Researcher: The target is bacterial bis(5'-nucleosyl)-tetraphosphatase [asymmetrical]: MNKEFSAGAVIFKREGDKILFLVIYSKRNNIWSFPKGHLERGETEKQAALREIKEEVGLDNLQFVEGFIEKIRYDTVSKRLPFQGERIEKYVTYFLCEIKFQDIIVDGREIADYKFLPLDKAEQMIKFRNLTILLRRAYDFLQGM

The starting antibody Fv, numbered sequentially along each chain, is: VH: QVQLQESGPGLVKPSETLSLTCTVSGFSLSGAYWHWVRQAPGKGLEWLGVIDSRGITLYNTPFTSRLTISVDTSKNQFSLKLSSVTAADTAVYYCAREDDDVIDHWGQGTLVTVSS VL: EIVLTQSPDFQSVTPKEKVTITCRASQSVFDELHWYQQKPDQSPKLLIKHASTLVSGIPSRFSGSGSGTDFTLTINSLEAEDAATYYCQQLIYSPSTFGQGTKLEIK

Co-folded model of the target and the binder:
Amino acid sequence: MNKEFSAGAVIFKREGDKILFLVIYSKRNNIWSFPKGHLERGETEKQAALREIKEEVGLDNLQFVEGFIEKIRYDTVSKRLPFQGERIEKYVTYFLCEIKFQDIIVDGREIADYKFLPLDKAEQMIKFRNLTILLRRAYDFLQGM
Amino acid sequence: QVQLQESGPGLVKPSETLSLTCTVSGFSLSGAYWHWVRQAPGKGLEWLGVIDSRGITLYNTPFTSRLTISVDTSKNQFSLKLSSVTAADTAVYYCAREDDDVIDHWGQGTLVTVSS
Amino acid sequence: EIVLTQSPDFQSVTPKEKVTITCRASQSVFDELHWYQQKPDQSPKLLIKHASTLVSGIPSRFSGSGSGTDFTLTINSLEAEDAATYYCQQLIYSPSTFGQGTKLEIK
Repeated sequence: MNKEFSAGAVIFKREGDKILFLVIYSKRNNIWSFPKGHLERGETEKQAALREIKEEVGLDNLQFVEGFIEKIRYDTVSKRLPFQGERIEKYVTYFLCEIKFQDIIVDGREIADYKFLPLDKAEQMIKFRNLTILLRRAYDFLQGM
Repeated sequence: QVQLQESGPGLVKPSETLSLTCTVSGFSLSGAYWHWVRQAPGKGLEWLGVIDSRGITLYNTPFTSRLTISVDTSKNQFSLKLSSVTAADTAVYYCAREDDDVIDHWGQGTLVTVSS
Repeated sequence: EIVLTQSPDFQSVTPKEKVTITCRASQSVFDELHWYQQKPDQSPKLLIKHASTLVSGIPSRFSGSGSGTDFTLTINSLEAEDAATYYCQQLIYSPSTFGQGTKLEIK
């Protein structure tokens, strides 16, 4: 089975004692999720994540949380050449990133909307089981810091 | 070859806690997601919950107050506890492996009867 | 919660006939619908994953189709050993859900 590789991040900010997670609405997938995108030739996963986050939500001052790297694997139908329309195995690497004092600017083409939400509200928006597990792993990781 | 085997008491009294262990051989817990599913006699399959090797759980809504799923990676086991059982909890309980977003392996199942 | 509704609940069938079982989801599950066979007193066995991918070792008379909300399991030339209960499942959303089952019996 052909494979596609992406990288992205769970992005959060702190407001006092509260942790708020960034969730975004993907036009392509018609779902709420986290920023991610395909790796380009010669990129590391961190480089791809930073590039896609800047492109999709306009953020470029991110602090990676050390020790958090989560990989998600799933089968899907590719929406990109060279495998467009074919069933592929998709691998997404998610980092955990903190932002401070930055405005979100969605790209309007791939990403239509965003919200900063506490864990319970973010889970209600992100209904995919693997992303819900990812979100809870991120929260648990932050609580153990 | 991946094998899953449920173990635990086959008879549980009402109001007590149902406790089962799934022993996994041929595969490490860290490589997959681990499910509990049950089937009441003559009824369909009912998903109970899932755990990963780090202990992150998701539970089916009716069970969130009574169900605990746990993992012991040193023994390559994961476990189910269901508190305050009634006759409605009588079922065959299956443990199962998820890989590639699908449950691809099931244990043999163990019947647990809730009766005085 | 995603409700999966199978049809029919029960079907009595003759060997060599084509059998069609449907599963309708209350909202889109994309192609993330899986089919299981359960014979009496046995654990479920995965037949079809991701709507249409036949699992290795499963006879080619089994096939799956559909996407979004409407899915079909087809047995193109029924064998006596195919008498079983069939379940669809989605696992992409939490909680995971199964269809109510379709029981096939041999006439």

Modeller: All structures and outcomes here are computed rather than measured, so real binding may differ.

Researcher: Would heavy-chain Y33->F / light-chain L91->D strengthen how the binder grips the target?

Modeller: No, predicted binding stays roughly where it was. Heavy-chain Y33 rests against target I133, and phenylalanine, lacking the hydroxyl, also touches target R129 and N130. Light-chain L91 contacts target R129 and hydrogen-bonds to it through the backbone, whereas aspartate forms a salt bridge with it. The swaps could each be neutral or could cancel out. The starting sequence remains the working design.

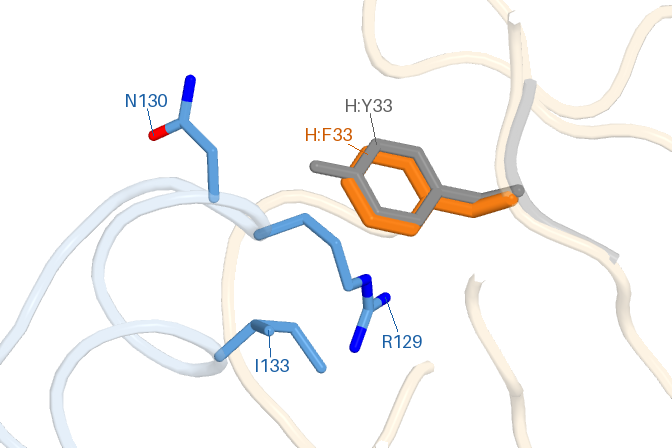
Heavy-chain Y33->F near target R129, N130 and I133, with the old binder laid onto the new pose, the old side chain gray, the new one orange and target residues blue. These views use one predicted model apiece and draw its polar contacts as dashes; the text counts only contacts that most of the models share.

Researcher: Would heavy-chain A32->Y / light-chain E32->Q be a step backward?

Modeller: No, it is a large predicted step forward, and both swaps enter the working design. Light-chain E32 forms a salt bridge with target R87, while the neutral glutamine hydrogen-bonds to the backbone of target D75. Shedding a negative charge near that aspartate may help. Heavy-chain position 32 has no steady target contact with either side chain, though tyrosine might influence its loop, so neither swap can take sole credit. The gain comes despite light-chain L91 losing its packing against target R129, and light-chain S94 its backbone hydrogen bond to target K127.

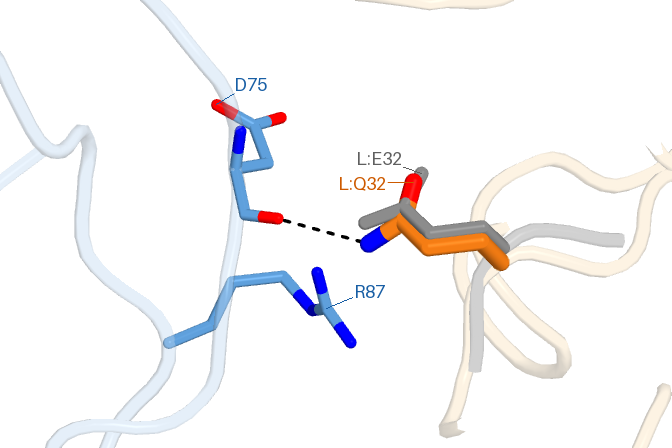
Light-chain E32->Q with target D75 and R87.

Researcher: What does heavy-chain I56->V do to affinity for the target?

Modeller: It leaves predicted affinity about the same, so the working design keeps isoleucine. Both side chains sit in CDR-H2 against I133, R136 and R137 on a target helix. Valine is similarly branched and one carbon smaller, and that carbon appears to add little.

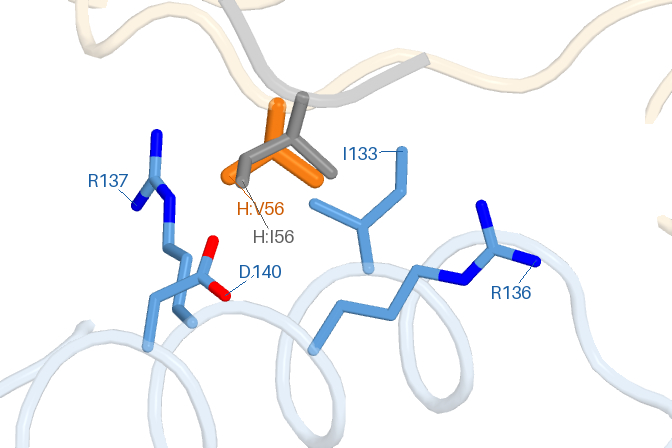
Heavy-chain I56->V beside target I133, R136, R137 and D140.

Researcher: How would you characterise the impact of heavy-chain Y33->E on the bound state?

Modeller: The modelled bound state is destabilised, and the swap is dropped. This CDR-H1 position gives up its contact with target I133 for a salt bridge to target R129. An aromatic ring over a hydrophobic side chain seems worth more than another acid beside an arginine that already has acidic partners.

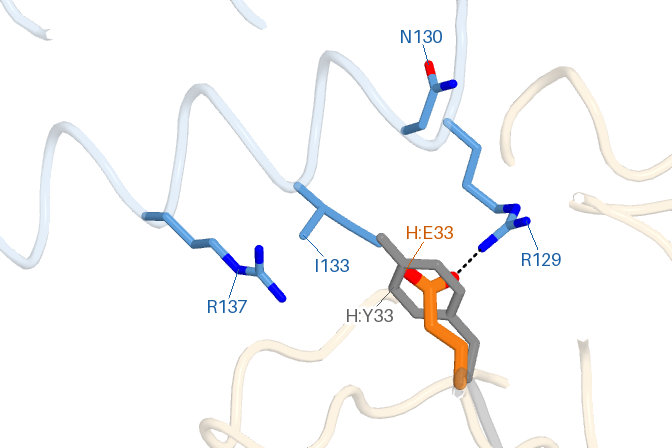
Heavy-chain Y33->E among target R129, N130, I133 and R137.

Researcher: True or false: heavy-chain D101->N strengthens binding to the target.

Modeller: True, predicted binding improves, and N101 joins the working design. In CDR-H3, the aspartate makes a salt bridge with target R129 and a hydrogen bond to target N130. Asparagine has nearly the same shape without the charge, and simply hydrogen-bonds to R129. Heavy-chain E98, D99 and D100 are all acidic, so the swap may ease repulsion within the loop or lower the cost of stripping water from it.

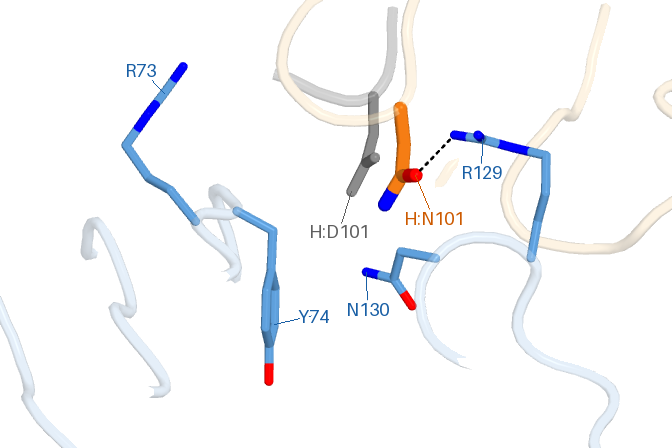
Heavy-chain D101->N with target R73, Y74, R129 and N130.

Researcher: Would heavy-chain V50->D tighten the binder's hold on the target?

Modeller: No, it is expected to weaken the grip, so valine stays. This CDR-H2 valine only grazes target R129. Aspartate forms a salt bridge with that arginine, but the hydrogen bond from heavy-chain N101 to it disappears. The new acid may be competing with an existing partner while bringing charge into a place better suited to a nonpolar group.

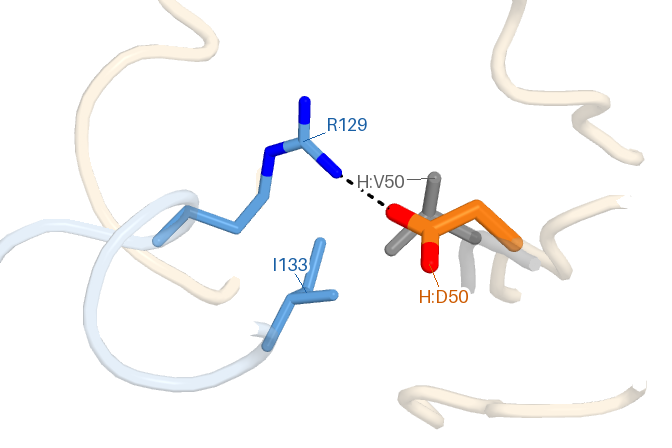
Heavy-chain V50->D near target R129 and I133.

Researcher: Would heavy-chain L58->E / light-chain Q32->E set this binder back?

Modeller: Yes, predicted binding worsens greatly, and neither swap is kept. Beforehand, heavy-chain L58 lies against target R129, T132, I133 and R136, and light-chain Q32 bonds to the backbone of target D75. Afterwards the binder cannot be placed reliably, so there are no new contacts to interpret. Charging a hydrophobic contact and restoring an acid near D75 could both cost something, but this round cannot separate them.

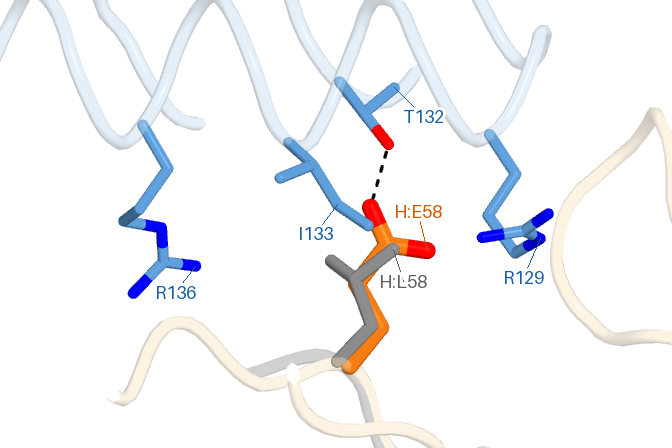
Heavy-chain L58->E with target R129, T132, I133 and R136.

Researcher: What happens to affinity with heavy-chain I56->D?

Modeller: Computed affinity hardly moves, and the working design is unchanged. Aspartate keeps isoleucine's contacts with target I133 and R137, loses the one with R136 and adds a salt bridge to R137. Elsewhere, light-chain L91 loses its backbone hydrogen bond to target R129. Gains and losses may balance, and together with the valine result this suggests a tolerant position.

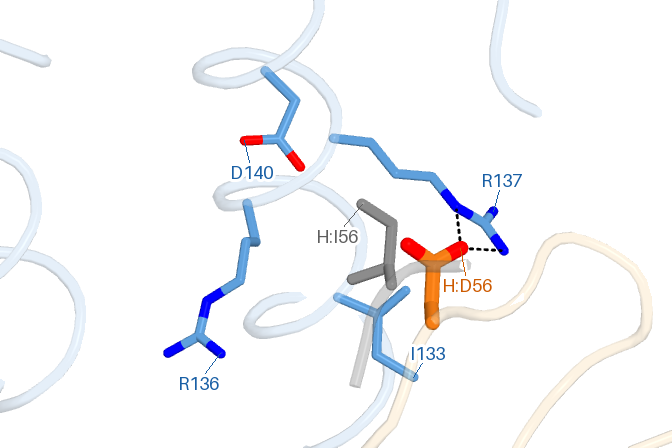
Heavy-chain I56->D beside target I133, R136, R137 and D140.

Researcher: How does heavy-chain R54->K affect the bound state?

Modeller: The predicted bound state is essentially unaltered, so arginine is retained. Either CDR-H2 side chain forms a salt bridge with target E70 and leans on target R137. With lysine, the close approach of like charges at R137 goes away and heavy-chain D52 gains a salt bridge to it. That looks favourable, and the contacts do not explain why no benefit follows.

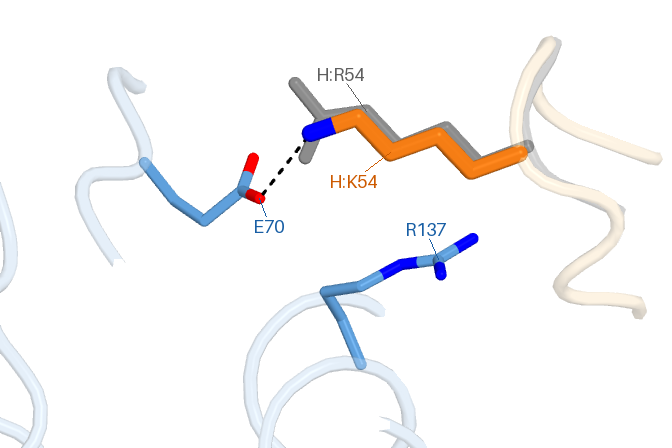
Heavy-chain R54->K with target E70 and R137.

Researcher: True or false: light-chain S94->D makes binding stronger.

Modeller: False; modelled binding is essentially unchanged, and serine stays. Both residues touch target R129 from CDR-L3, but the aspartate forms no salt bridge with it, and light-chain L91 loses its backbone hydrogen bond to the same arginine. Placing opposite charges near each other does not ensure that they pair.

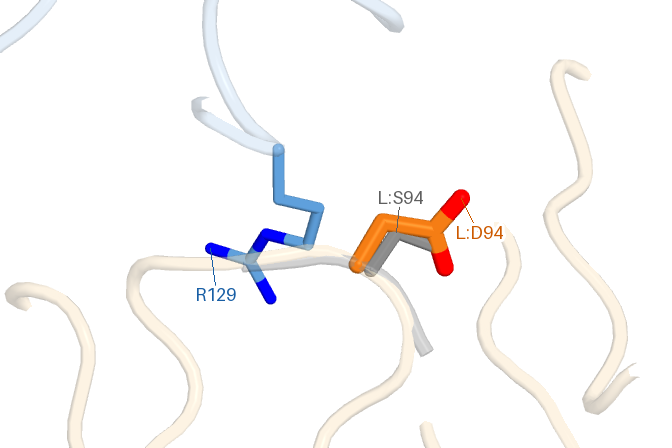
Light-chain S94->D next to target R129.

Researcher: Would heavy-chain L58->N / heavy-chain D100->N give a firmer grip?

Modeller: No, the predicted grip is about the same, and the pair is not carried forward. Where leucine sits snugly along the target helix, N58 merely brushes target R129 and R136. In CDR-H3, N100 still touches target D75 without the aspartate's charge repulsion, but loses the hydrogen bond to its backbone and the contact with target Y74. Heavy-chain N101 also loses its bond to target R129. Reduced repulsion might offset these losses, though neither swap is isolated.

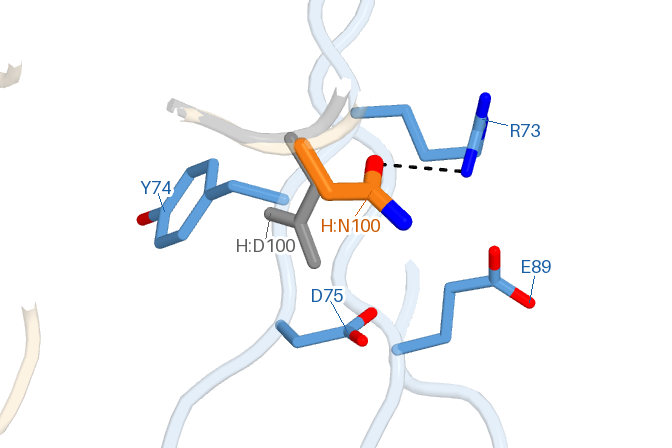
Heavy-chain D100->N among target R73, Y74, D75 and E89.

Researcher: Would heavy-chain L58->F be a step backward?

Modeller: Yes, computed binding worsens, so the working design keeps leucine. Phenylalanine meets the same target residues, R129, T132, I133 and R136, and heavy-chain D52 gains a salt bridge to target R137. However, R129 loses its hydrogen bonds with heavy-chain N101 and light-chain L91, along with its contact with light-chain S94. The bulkier ring plausibly disturbs the fit around that arginine.

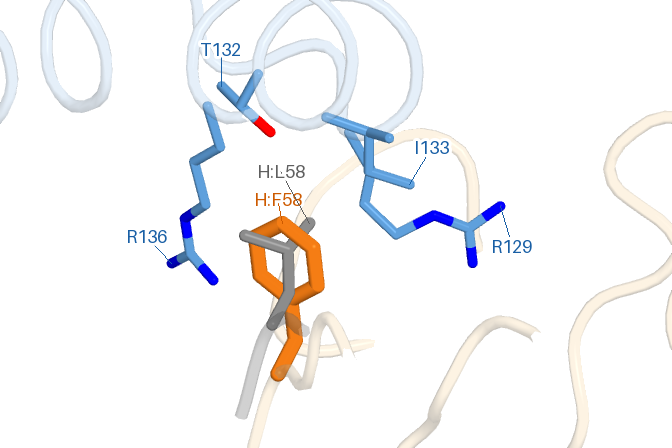
Heavy-chain L58->F against target R129, T132, I133 and R136.

Researcher: What does heavy-chain D100->S do to affinity?

Modeller: It raises predicted affinity, and S100 goes into the working design. Aspartate touches target Y74 and D75 and bonds to the D75 backbone, which brings like charges together. Serine keeps the Y74 contact and hydrogen-bonds to target E89, while the backbone of heavy-chain G31 gains a bond to target R73. A small hydroxyl seems to suit these acidic neighbours. Charge removal may not be the whole reason, since asparagine here brings no gain when paired with heavy-chain L58->N.

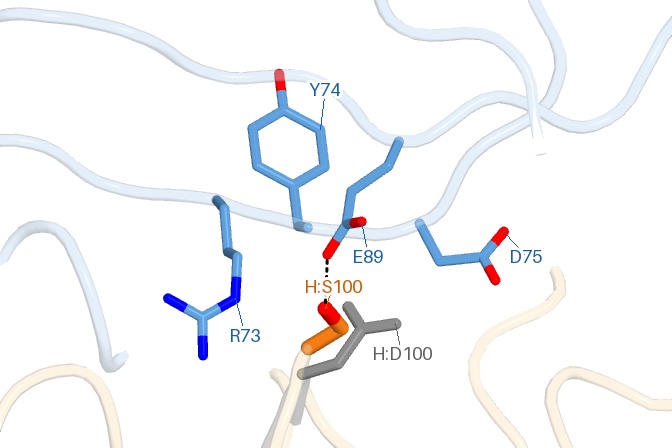
Heavy-chain D100->S with target R73, Y74, D75 and E89.

Researcher: What is the impact of heavy-chain E98->I on the bound state?

Modeller: It is predicted to be destabilised, so glutamate remains. E98 forms a salt bridge from CDR-H3 to target R129, which isoleucine scarcely reaches. That arginine also gains contact with heavy-chain Y33 and loses it with heavy-chain L58. Although neutral residues are favoured at heavy-chain positions 100 and 101, this acid appears to be the counter-charge that R129 needs.

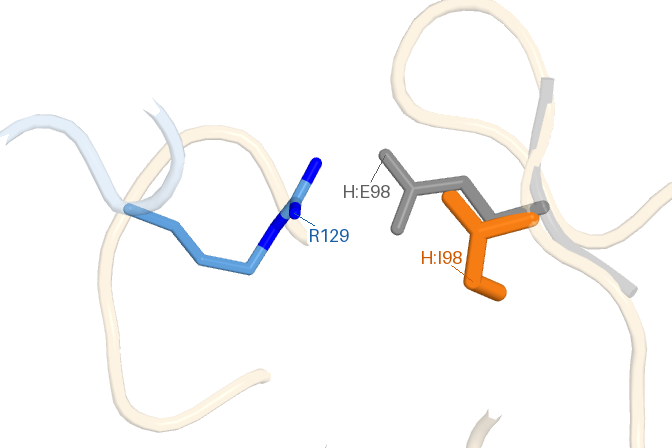
Heavy-chain E98->I beside target R129.

Researcher: True or false: heavy-chain L58->Q strengthens binding.

Modeller: False; expected binding is much the same, and leucine is kept. Glutamine replaces leucine's broad contact along the helix with a hydrogen bond to target T132, while still touching target I133. Heavy-chain D52 gains a salt bridge to target R137, and heavy-chain T57 loses its backbone bond to target R136. A flexible, neutral side chain can apparently trade packing for polar contacts here.

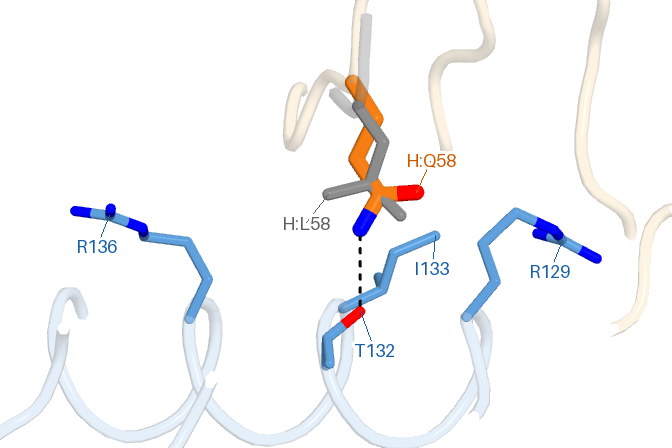
Heavy-chain L58->Q near target R129, T132, I133 and R136.

Researcher: Would light-chain F30->V improve the grip on the target?

Modeller: No, modelled binding stays roughly level, and the swap is not adopted. The CDR-L1 phenylalanine rests on target F128, whereas the shorter valine has no steady target contact. Heavy-chain L58 also loses touch with target T132. The ring may be dispensable because light-chain I92 and Y93 also cover F128.

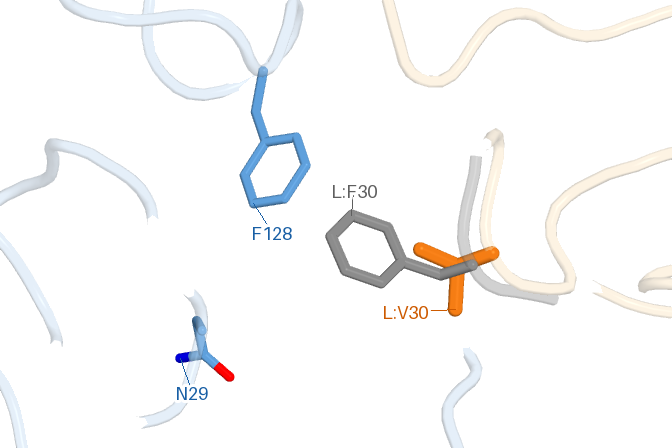
Light-chain F30->V with target N29 and F128.

Researcher: Which design comes out best overall?

Modeller: The one carrying heavy-chain A32->Y / D100->S / D101->N and light-chain E32->Q. It is predicted to bind far better than the start, with a confidently modelled interface. Its sequence is: VH: QVQLQESGPGLVKPSETLSLTCTVSGFSLSGYYWHWVRQAPGKGLEWLGVIDSRGITLYNTPFTSRLTISVDTSKNQFSLKLSSVTAADTAVYYCAREDSNVIDHWGQGTLVTVSS VL: EIVLTQSPDFQSVTPKEKVTITCRASQSVFDQLHWYQQKPDQSPKLLIKHASTLVSGIPSRFSGSGSGTDFTLTINSLEAEDAATYYCQQLIYSPSTFGQGTKLEIK

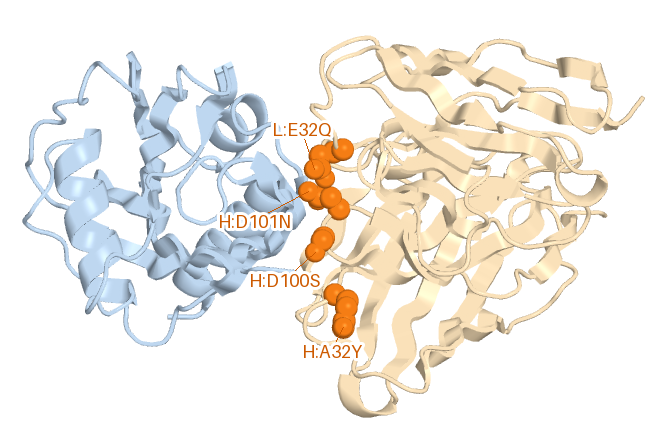
The whole final complex, with the target pale blue, the binder pale orange and side chains that differ from the start as orange spheres.

Researcher: What does this target want from a binder?

Modeller: The predictions favour holding target R129 with an acid at heavy-chain 98, a neutral amide at heavy-chain 101 and backbone hydrogen bonds from light-chain L91 and I92. By the target strands bearing Y74, D75 and E89, they favour a small, uncharged hydrogen-bonding residue at heavy-chain 100. Glutamine at light-chain 32 and tyrosine at heavy-chain 32 are supported as a pair.

Along the target helix, they favour an aromatic ring at heavy-chain 33 and leucine or glutamine at heavy-chain 58. Arginine or lysine at heavy-chain 54 can pair with target E70, while heavy-chain 56 and light-chain 30 and 94 tolerate the swaps tried.

They argue against extra acids at heavy-chain 33 or 50, a bulky ring at heavy-chain 58, a hydrophobic replacement for heavy-chain E98 and, above all, glutamates at heavy-chain 58 and light-chain 32 together. Although the site is rich in arginine, an added salt bridge is not enough to improve predicted binding.